Reading the interface of a minibinder against a ketosteroid isomerase-like protein

A glutamate on a strand of the target stood out in this site, a polar partner amid leucine, valine and phenylalanine side chains. The target was a ketosteroid isomerase-like protein from Sphingomonadales, and the binder was a helical miniprotein of 81 residues. Every structure here, like every gain, loss or tie in binding, was a computational estimate rather than a measurement.

Target sequence: MSSLHQPHSTDEVLLREFVRCFVEDDPTSLLAMLSPDCEWTVMPTGERFDGLSEIAGLMDKVQQARTHSSEARLEIRDAFVGDGHLCIEFLHRGVIAAGFGGGASDVASGTIFEIDFCATALLRDGKIVRVREYFDHMQLTTPPGQRPRFFS

Starting binder: MNEKLEKLRDELQEEFDNSSNYVLVIIYLRALKFVSDVEDDIDDPDISYDELLEEARKYFPNDPFVYEFVADAIERVYNES

In silico complex, binder last:
């Protein structure tokens, strides 16, 4: 007999909190979800942050960076659980407040950025033991609508 | 100490501190790591523009996007003299 009031699975509860932490910019609660030896990897660059201290340092810098962009937000595209993993797909969008770079890498103040992300989190014993983030950093300087299409 | 590397570090640190999004944070974190590794490996007070650019090319052999950010900063530092 099934019940309409069955509790959400533990993984689904963790997914909702994981999503909330990103959307509401809550690094304190996000860090509380991580195991002390969590590995956080930026897959496009291979940069890895091991353990709560290094990850907290990253989160502090990311939080600072969000104050330098007007209208910054995360738009969830999809979120799901499966096989001990959490997955979120989201768009990171904002407006560059201060220009940066120069020469080939020059980006002007007022430029809109839209960067597609996928983040996966491996669960063990109710904690996140591993996060992997996927994105294309070329999207930083490629305006929306000018991105390449491979089979056109 | 190496005055050009200190100027490069100062410029990249300012851009890191003023980064507007997560991807920029990651890019400049890698760029600052590059400067630190060069400082540790090369004790040359007069490293040339061409030498430093070649070190950056070796450090980022398969990431032309990050290389371009670092190369632009190197060029600015050497054009200030």
């Amino acid at each position: 007999m099934s019940s309409l009031h069955q509790p959400h699975s533990t993984d689904e509860v963790l997914l909702r909190e994981f999503v909330r932490c990103f959307v509401e910019d809550d690094p304190t609660s996000l860090l509380a979800m991580l195991s002390p030896d969590c590995e956080w990897t930026v897959m496009p660059t291979g940069e890895r942050f091991d353990g709560l201290s290094e990850i907290a340092g990253l989160m502090d810098k990311v939080q600072q960076a969000r104050t330098h962009s007007s209208e910054a937000r995360l738009e969830i595209r999809d979120a799901f659980v499966g096989d001990g993993h959490l997955c979120i797909e989201f768009l990171h969008r904002g407006v560059i407040a201060a220009g940066f770079g120069g020469g080939a890498s020059d980006v002007a103040s007022g430029t809109i950025f839209e960067i597609d992300f996928c983040a996966t989190a491996l669960l063990r014993d109710g904690k996140i033991v591993r996060v992997r983030e996927y994105f294309d950093h070329m999207q930083l300087t490629t305006p929306p609508g000018q991105r390449p299409r491979f089979f056109s | 100490m190496n005055e050009k590397l200190e100027k490069l570090r100062d410029e990249l640190q300012e851009e890191f501190d003023n980064s507007s999004n997560y991807v920029l944070v990651i890019i400049y974190l890698r760029a600052l790591k590059f400067v630190s590794d060069v400082e540790d490996d090369i004790d040359d007070p007069d490293i040339s523009y061409d030498e430093l650019l070649e070190e950056a090319r070796k450090y980022f052999p398969n990431d032309p996007f990050v290389y371009e950010f670092v190369a632009d900063a190197i060029e600015r530092v050497y054009n200030e003299s």

In the starting model, binder Tyr22 hydrogen-bonded to that glutamate, Glu133, and lay against target Leu58, Val62 and Phe117. Beside it on helix 2, binder Val23 met target Ile115, Phe117, Phe135, His137 and Leu140. The end of the binder's helix 1 and the following loop reached target Lys61 and His68, while helix 4 ran past target Met138 and the glycine-rich loop around Phe100. Each candidate was made by mutating the best design so far.

Variant Ser20Ile, modelled against the target, showed a large loss in predicted affinity. Binder Ser20, in the loop before helix 2, had rested against target His68, but with isoleucine the binder could not be placed reliably. A bulky, branched side chain may have fitted this turn poorly. The mutation was dropped.

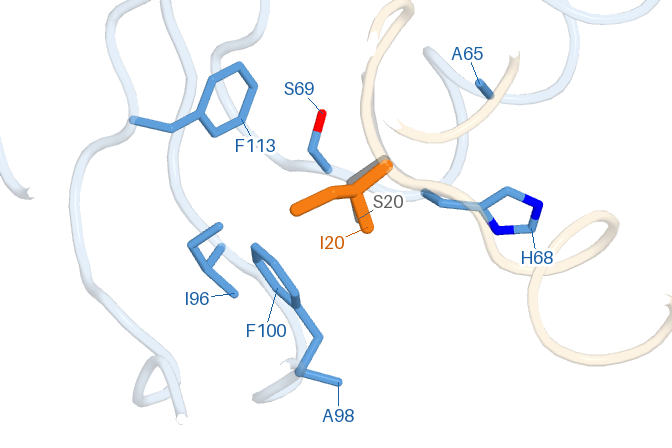
Ser20Ile near target His68, Ile96 and Ala98, with the old side chain gray, the new one orange and target residues blue. Here and below, any dashes link polar atoms that lie close in one sampled model; some don't hold up in repeat predictions, and the text doesn't count them.

With Phe16Gln and Asn21Phe together, affinity was expected to fall steeply. Binder Phe16, on helix 1, had leaned on target Lys61, and binder Asn21, in the loop, on target Phe113. No trustworthy arrangement of the complex emerged, so removing one ring could not be separated from adding the other. Neither mutation was kept.

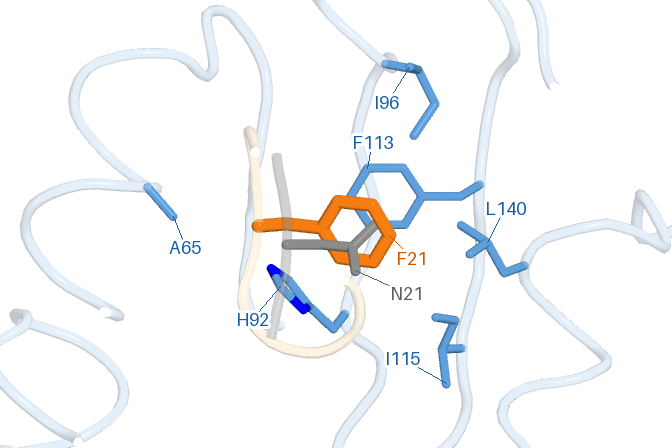
Asn21Phe among target His92, Ile96, Phe113 and Ile115.

The call for Phe16Glu with Asn21Trp was that predicted binding went far down. Glutamate might in principle have paired with target Lys61, and tryptophan with target Phe113, but the model settled on no dependable pose. Like the previous candidate, this one took the ring from binder position 16 and put bulk at 21, and either could have been responsible. The starting design stayed in place.

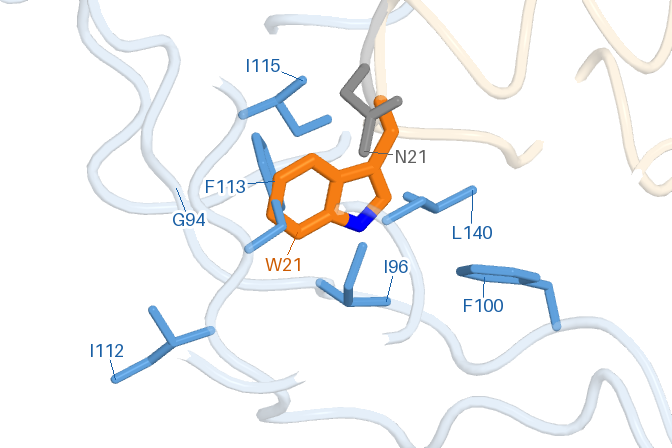
Asn21Trp laid onto the earlier design's pose, near target Ile96, Phe100 and Phe113.

Introducing Glu15Gln and Asp63Asn left computed affinity about unchanged. Binder position 15, on helix 1, went from no lasting contact to grazing target Gly99 and Phe100. In a binder loop, Asp63 had hydrogen-bonded to target His137, whereas Asn63 bonded to the backbone of target Pro44 and Thr45. Elsewhere new packing appeared, but the salt bridge from binder Asp17 to target Lys61 was among the losses. The changes may have offset each other, and the pair was set aside.

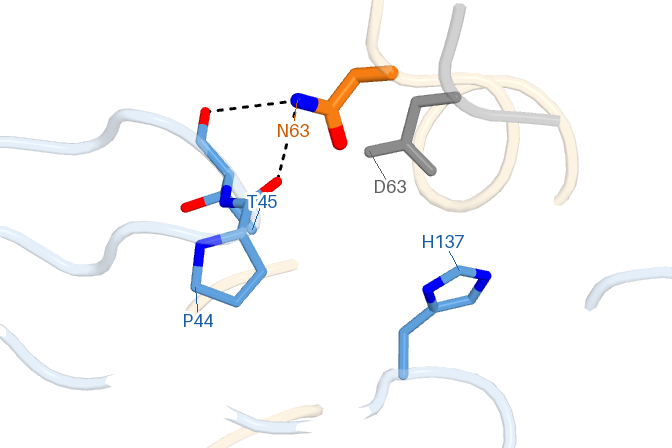
Asp63Asn with target Pro44, Thr45 and His137.

The modelled grip of the Val66Leu variant neither tightened nor loosened appreciably. On helix 4, binder Val66 had only brushed target His137, and the longer leucine brushed target Thr45 too. Meanwhile binder Phe69 and Asp72 lost their contacts with target Ser105. The candidate was not adopted.

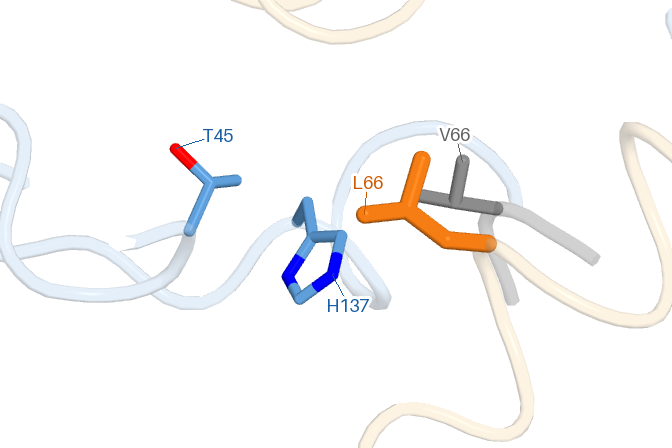
Val66Leu beside target Thr45 and His137.

The variant with Leu24Glu and Leu29Arg showed a gain in predicted affinity. Both positions lay on helix 2. Binder Leu29 had rested on target Glu47 and Phe49; arginine kept the contact with the ring and formed a salt bridge with the acid, as its long chain and charged tip allow. Binder Glu24 lay against target Phe100 and Leu140, just as leucine had. Other packing shifted, with binder Ile27 reaching target Phe100 and helix 4 giving up some contacts. The salt bridge was a plausible contributor, though this candidate did not isolate it. Both mutations were carried forward.

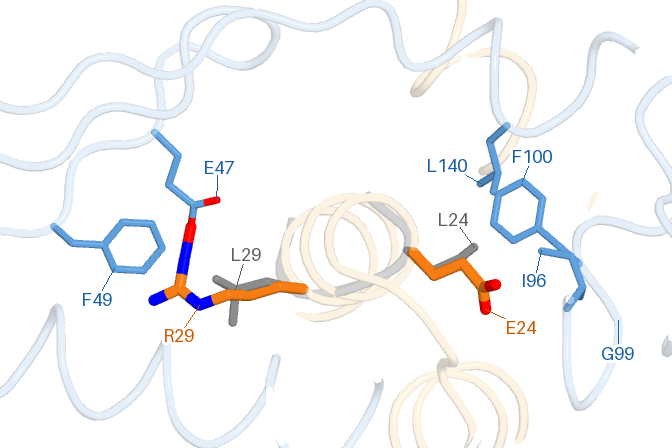
Leu24Glu and Leu29Arg with target Glu47, Phe49, Phe100 and Leu140.

With Arg30Lys, affinity was expected to stay roughly put. Binder Arg30, on helix 2, had sat against target Thr45. Lysine hydrogen-bonded to that residue's backbone and touched target Glu47. Trading one long, positive side chain for another apparently mattered little, and arginine remained.

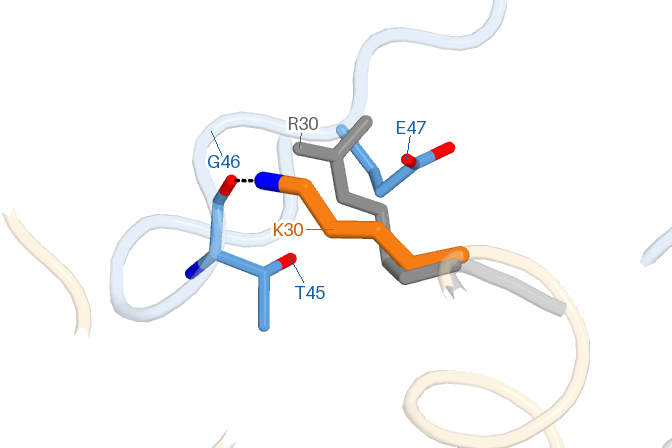
Arg30Lys beside target Thr45, Gly46 and Glu47.

For Tyr22His with Phe65Tyr, the prediction was that binding went sharply down. Binder Tyr22 had occupied the hydrophobic pocket around target Glu133, and binder Phe65, on helix 4, had covered target His137, Met138 and Thr141. The variant yielded no credible complex. A smaller ring in the pocket, an added hydroxyl at position 65, or their combination could have caused this, and both mutations were discarded.

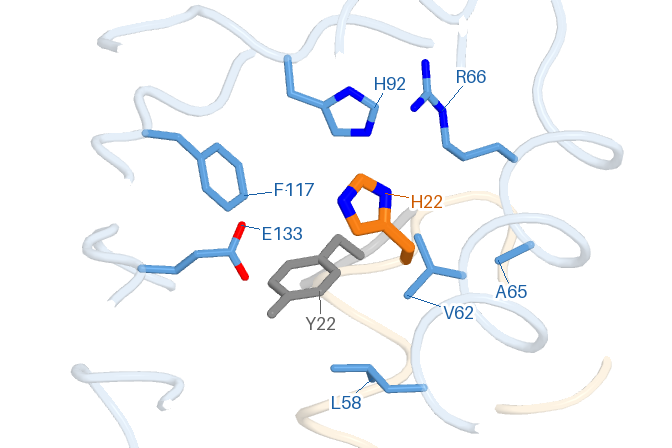
Tyr22His laid onto the earlier design's pose, among target Leu58, Val62, Phe117 and Glu133.

Introducing Arg29Val into the binder decreased its computed affinity. Valine still touched target Glu47 and Phe49 but could not form the salt bridge. Binder Glu24 also lost target Leu140, and binder Ile27 lost target Phe100. Because only position 29 changed, this supported the inference that arginine offered something beyond hydrophobic contact. Arg29 was retained.

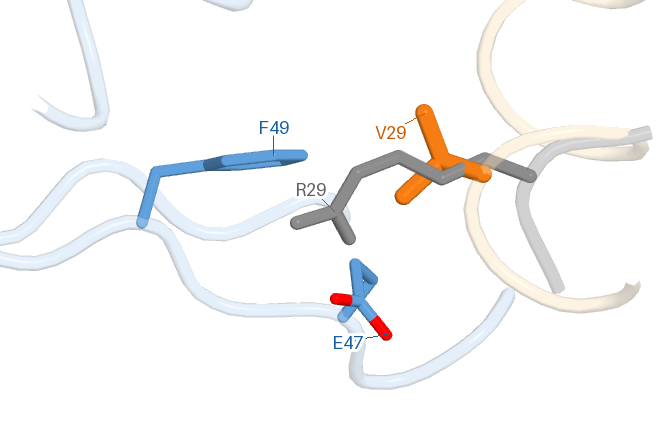
Arg29Val next to target Glu47 and Phe49.

The predicted grip of the Phe65Met variant stayed much the same. Methionine preserved the ring's contacts with target His137, Met138 and Thr141 and added target Phe100. A flexible nonpolar chain thus seemed able to stand in for the ring, but it brought no clear advantage and was not kept.

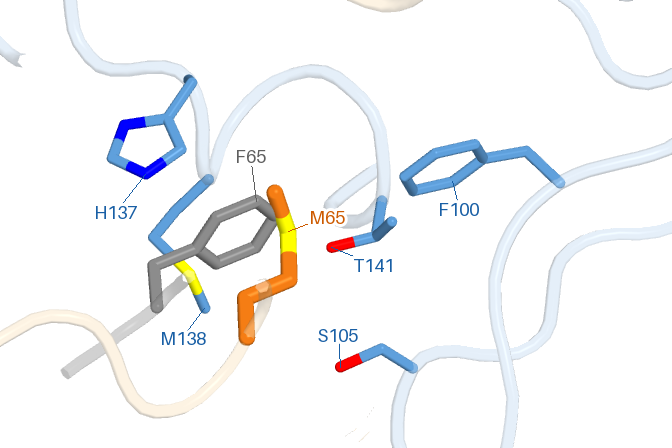
Phe65Met among target Phe100, His137, Met138 and Thr141.

Variant Asn18Asp showed essentially no change in predicted affinity. At the end of helix 1, binder Asn18 had skimmed target His68, Ala97 and Ala98. Aspartate settled more closely on Ala98, but its charge found no salt-bridge partner. The best design so far was unchanged.

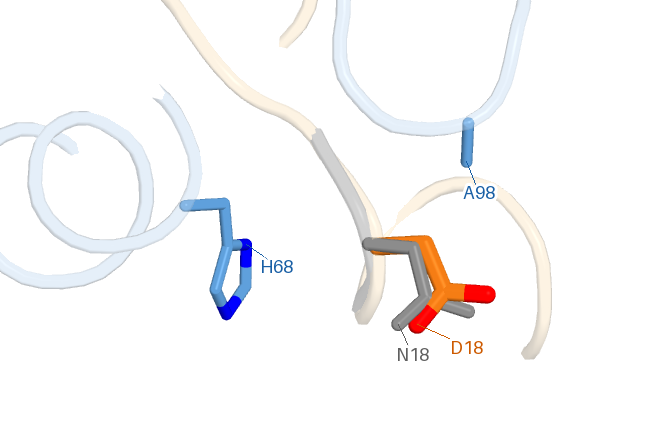
Asn18Asp near target His68 and Ala98.

In the case of Arg76Ala, affinity was expected to hold about steady. Binder Arg76, on helix 4, had made only glancing contact with target Gly101, Gly102 and Gly103 in the best design so far, and alanine made none that lasted. This long side chain at the rim seemed dispensable, although the mutation was not taken forward.

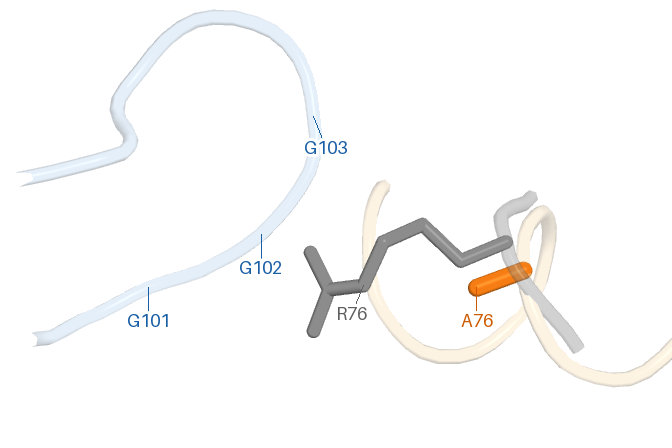
Arg76Ala by target Gly101, Gly102 and Gly103.

The call for Phe16Tyr with Tyr22His was that predicted binding stayed about flat. Binder Tyr16 leaned on target Lys61 as phenylalanine had. Binder His22 kept the hydrogen bond to target Glu133 and the packing with Leu58, Val62 and Phe117, though not with Phe135. Histidine could therefore serve in the pocket, at least alongside Tyr16. That turned suspicion for the earlier collapse toward Phe65Tyr or its pairing with histidine, without proving either. Neither mutation was adopted.

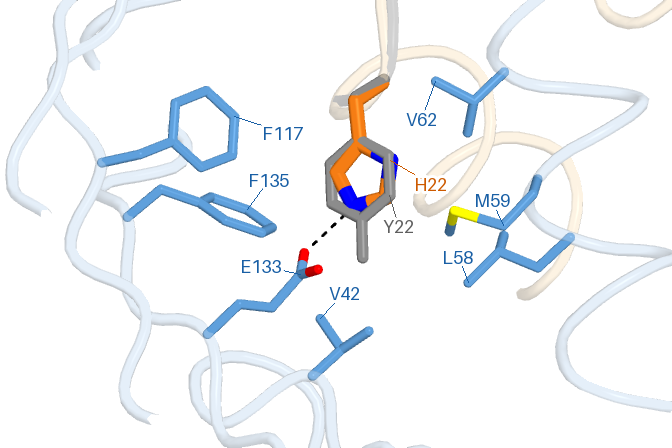
Tyr22His among target Leu58, Val62, Phe117, Glu133 and Phe135.

Introducing Val25Ile left modelled affinity about where it was. On helix 2, binder Val25 had touched target Lys61 and Val62, and isoleucine extended to Ala65 as well. Binder Phe16 gained a backbone hydrogen bond with target Lys61, while binder Asp17 lost its salt bridge to that lysine. The extra methylene seemed to redistribute contacts without net benefit, and valine stayed.

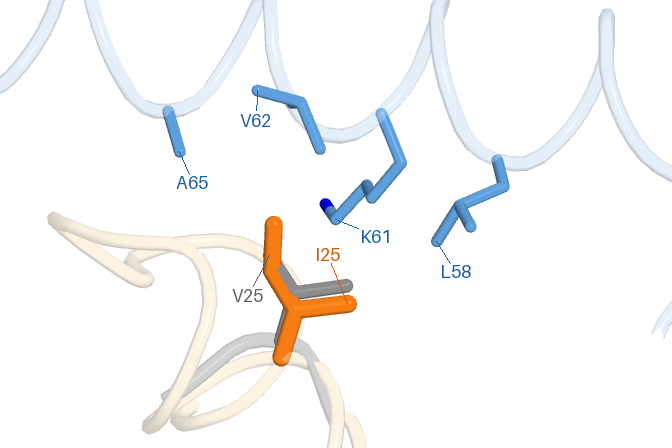
Val25Ile facing target Leu58, Lys61, Val62 and Ala65.

The predicted grip of the Val66Leu variant, now made alongside Glu24 and Arg29, tightened. Where binder Val66 had grazed target His137, leucine packed against target Thr45. In the starting design, the same mutation had made only faint contact there and had been neutral. Perhaps the helix 2 mutations had adjusted how the binder sat, a reminder that a substitution's effect can depend on its background. Leu66 joined the best design so far.

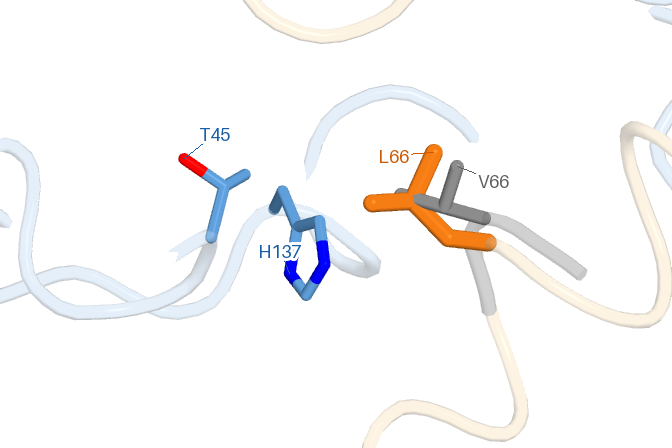
Val66Leu with target Thr45 and His137.

Variant Asp17Tyr showed a loss in computed affinity. In this background binder Asp17, on helix 1, only brushed target His68, and tyrosine brushed both His68 and Lys61. These faint contacts did not explain the loss. Removing a negative charge near the lysine, its salt-bridge partner in earlier models, was one possibility. Aspartate was kept.

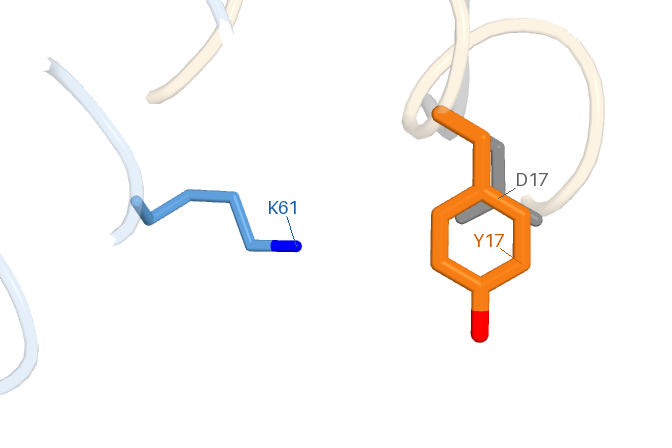
Asp17Tyr near target Lys61.

With Arg30Glu and Asp72Tyr, affinity was expected to drop greatly. Binder Arg30 had packed against target Thr45 and hydrogen-bonded to its backbone, while binder Asp72, on helix 4, had skimmed target Gly103, Ala104 and Ser105. The variant could not be positioned with any confidence. Glutamate may have been repelled by target Glu47, but the bulky tyrosine could also have been at fault. Both were rejected.

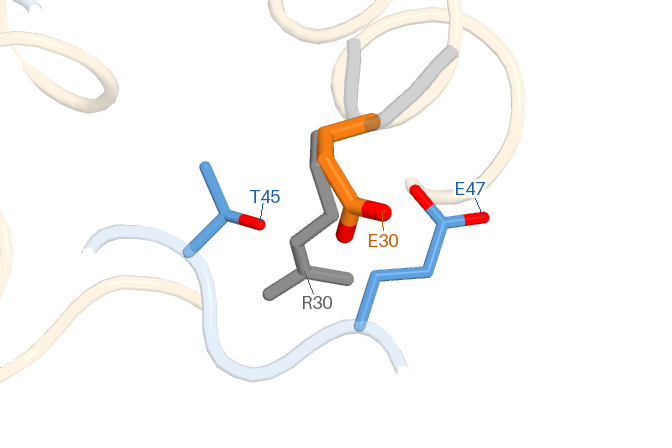
Arg30Glu laid onto the earlier design's pose, beside target Thr45 and Glu47.

For Arg30Gln, the prediction was that binding went up. Glutamine stayed against target Thr45 and exchanged the hydrogen bond to its backbone for one to target Glu47. Binder Phe16 gained a backbone hydrogen bond with target Lys61, while binder Ile26 and Leu66 lost their packing on Thr45. Since lysine had been no better than arginine, a shorter, neutral donor may have suited a spot where binder Arg29 already supplied positive charge. The mutation was kept.

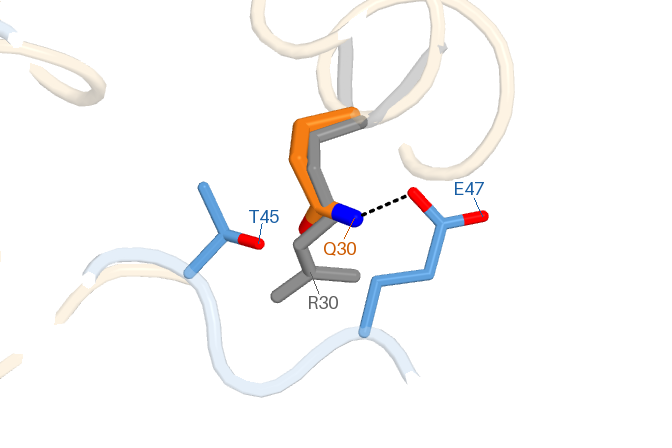
Arg30Gln beside target Thr45 and Glu47.

That candidate was the best overall. It carried Leu24Glu, Leu29Arg, Arg30Gln and Val66Leu, had a confidently modelled interface, and was predicted to bind far better than the starting design.

Final binder: MNEKLEKLRDELQEEFDNSSNYVEVIIYRQALKFVSDVEDDIDDPDISYDELLEEARKYFPNDPFLYEFVADAIERVYNES

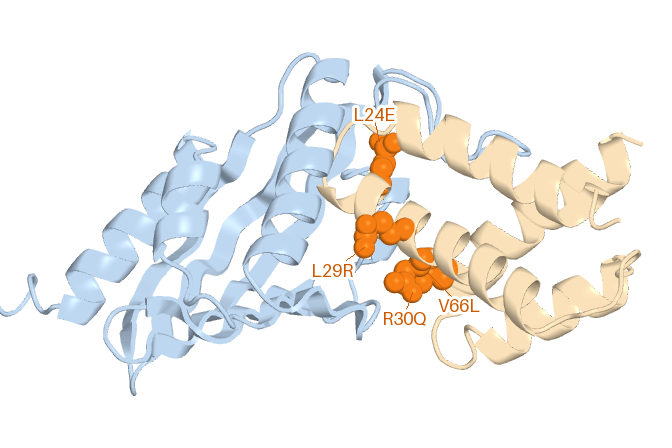
The whole final complex, with the target pale blue, the binder pale orange and the side chains that differ from the start as orange spheres.

Taken together, the predictions favored a binder whose helix 2 filled the hydrophobic site and met its acidic residues with polar partners. Binder position 22 suited a ring able to hydrogen-bond to target Glu133, either tyrosine or, in one pairing, histidine. Binder Val23, Ile26 and Ile27 supplied nonpolar packing, though none was varied. Facing target Glu47, the preferred arrangement was arginine at binder position 29 and glutamine at 30. On helix 4, phenylalanine or methionine served at 65, and leucine helped at 66 once helix 2 had changed, although its packing on target Thr45 did not persist. Binder Glu24 was never tested apart from Arg29, so its own value remained unknown.

The predictions disfavored isoleucine in place of binder Ser20, which in the final model hydrogen-bonded to the backbone of target Val95 and Ala97. They also disfavored valine at binder position 29 and tyrosine at 17. With less certainty about which mutation was to blame, they argued against a large ring at 21 combined with loss of the ring at 16, tyrosine at 65 combined with histidine at 22, and an acid at 30 combined with tyrosine at 72.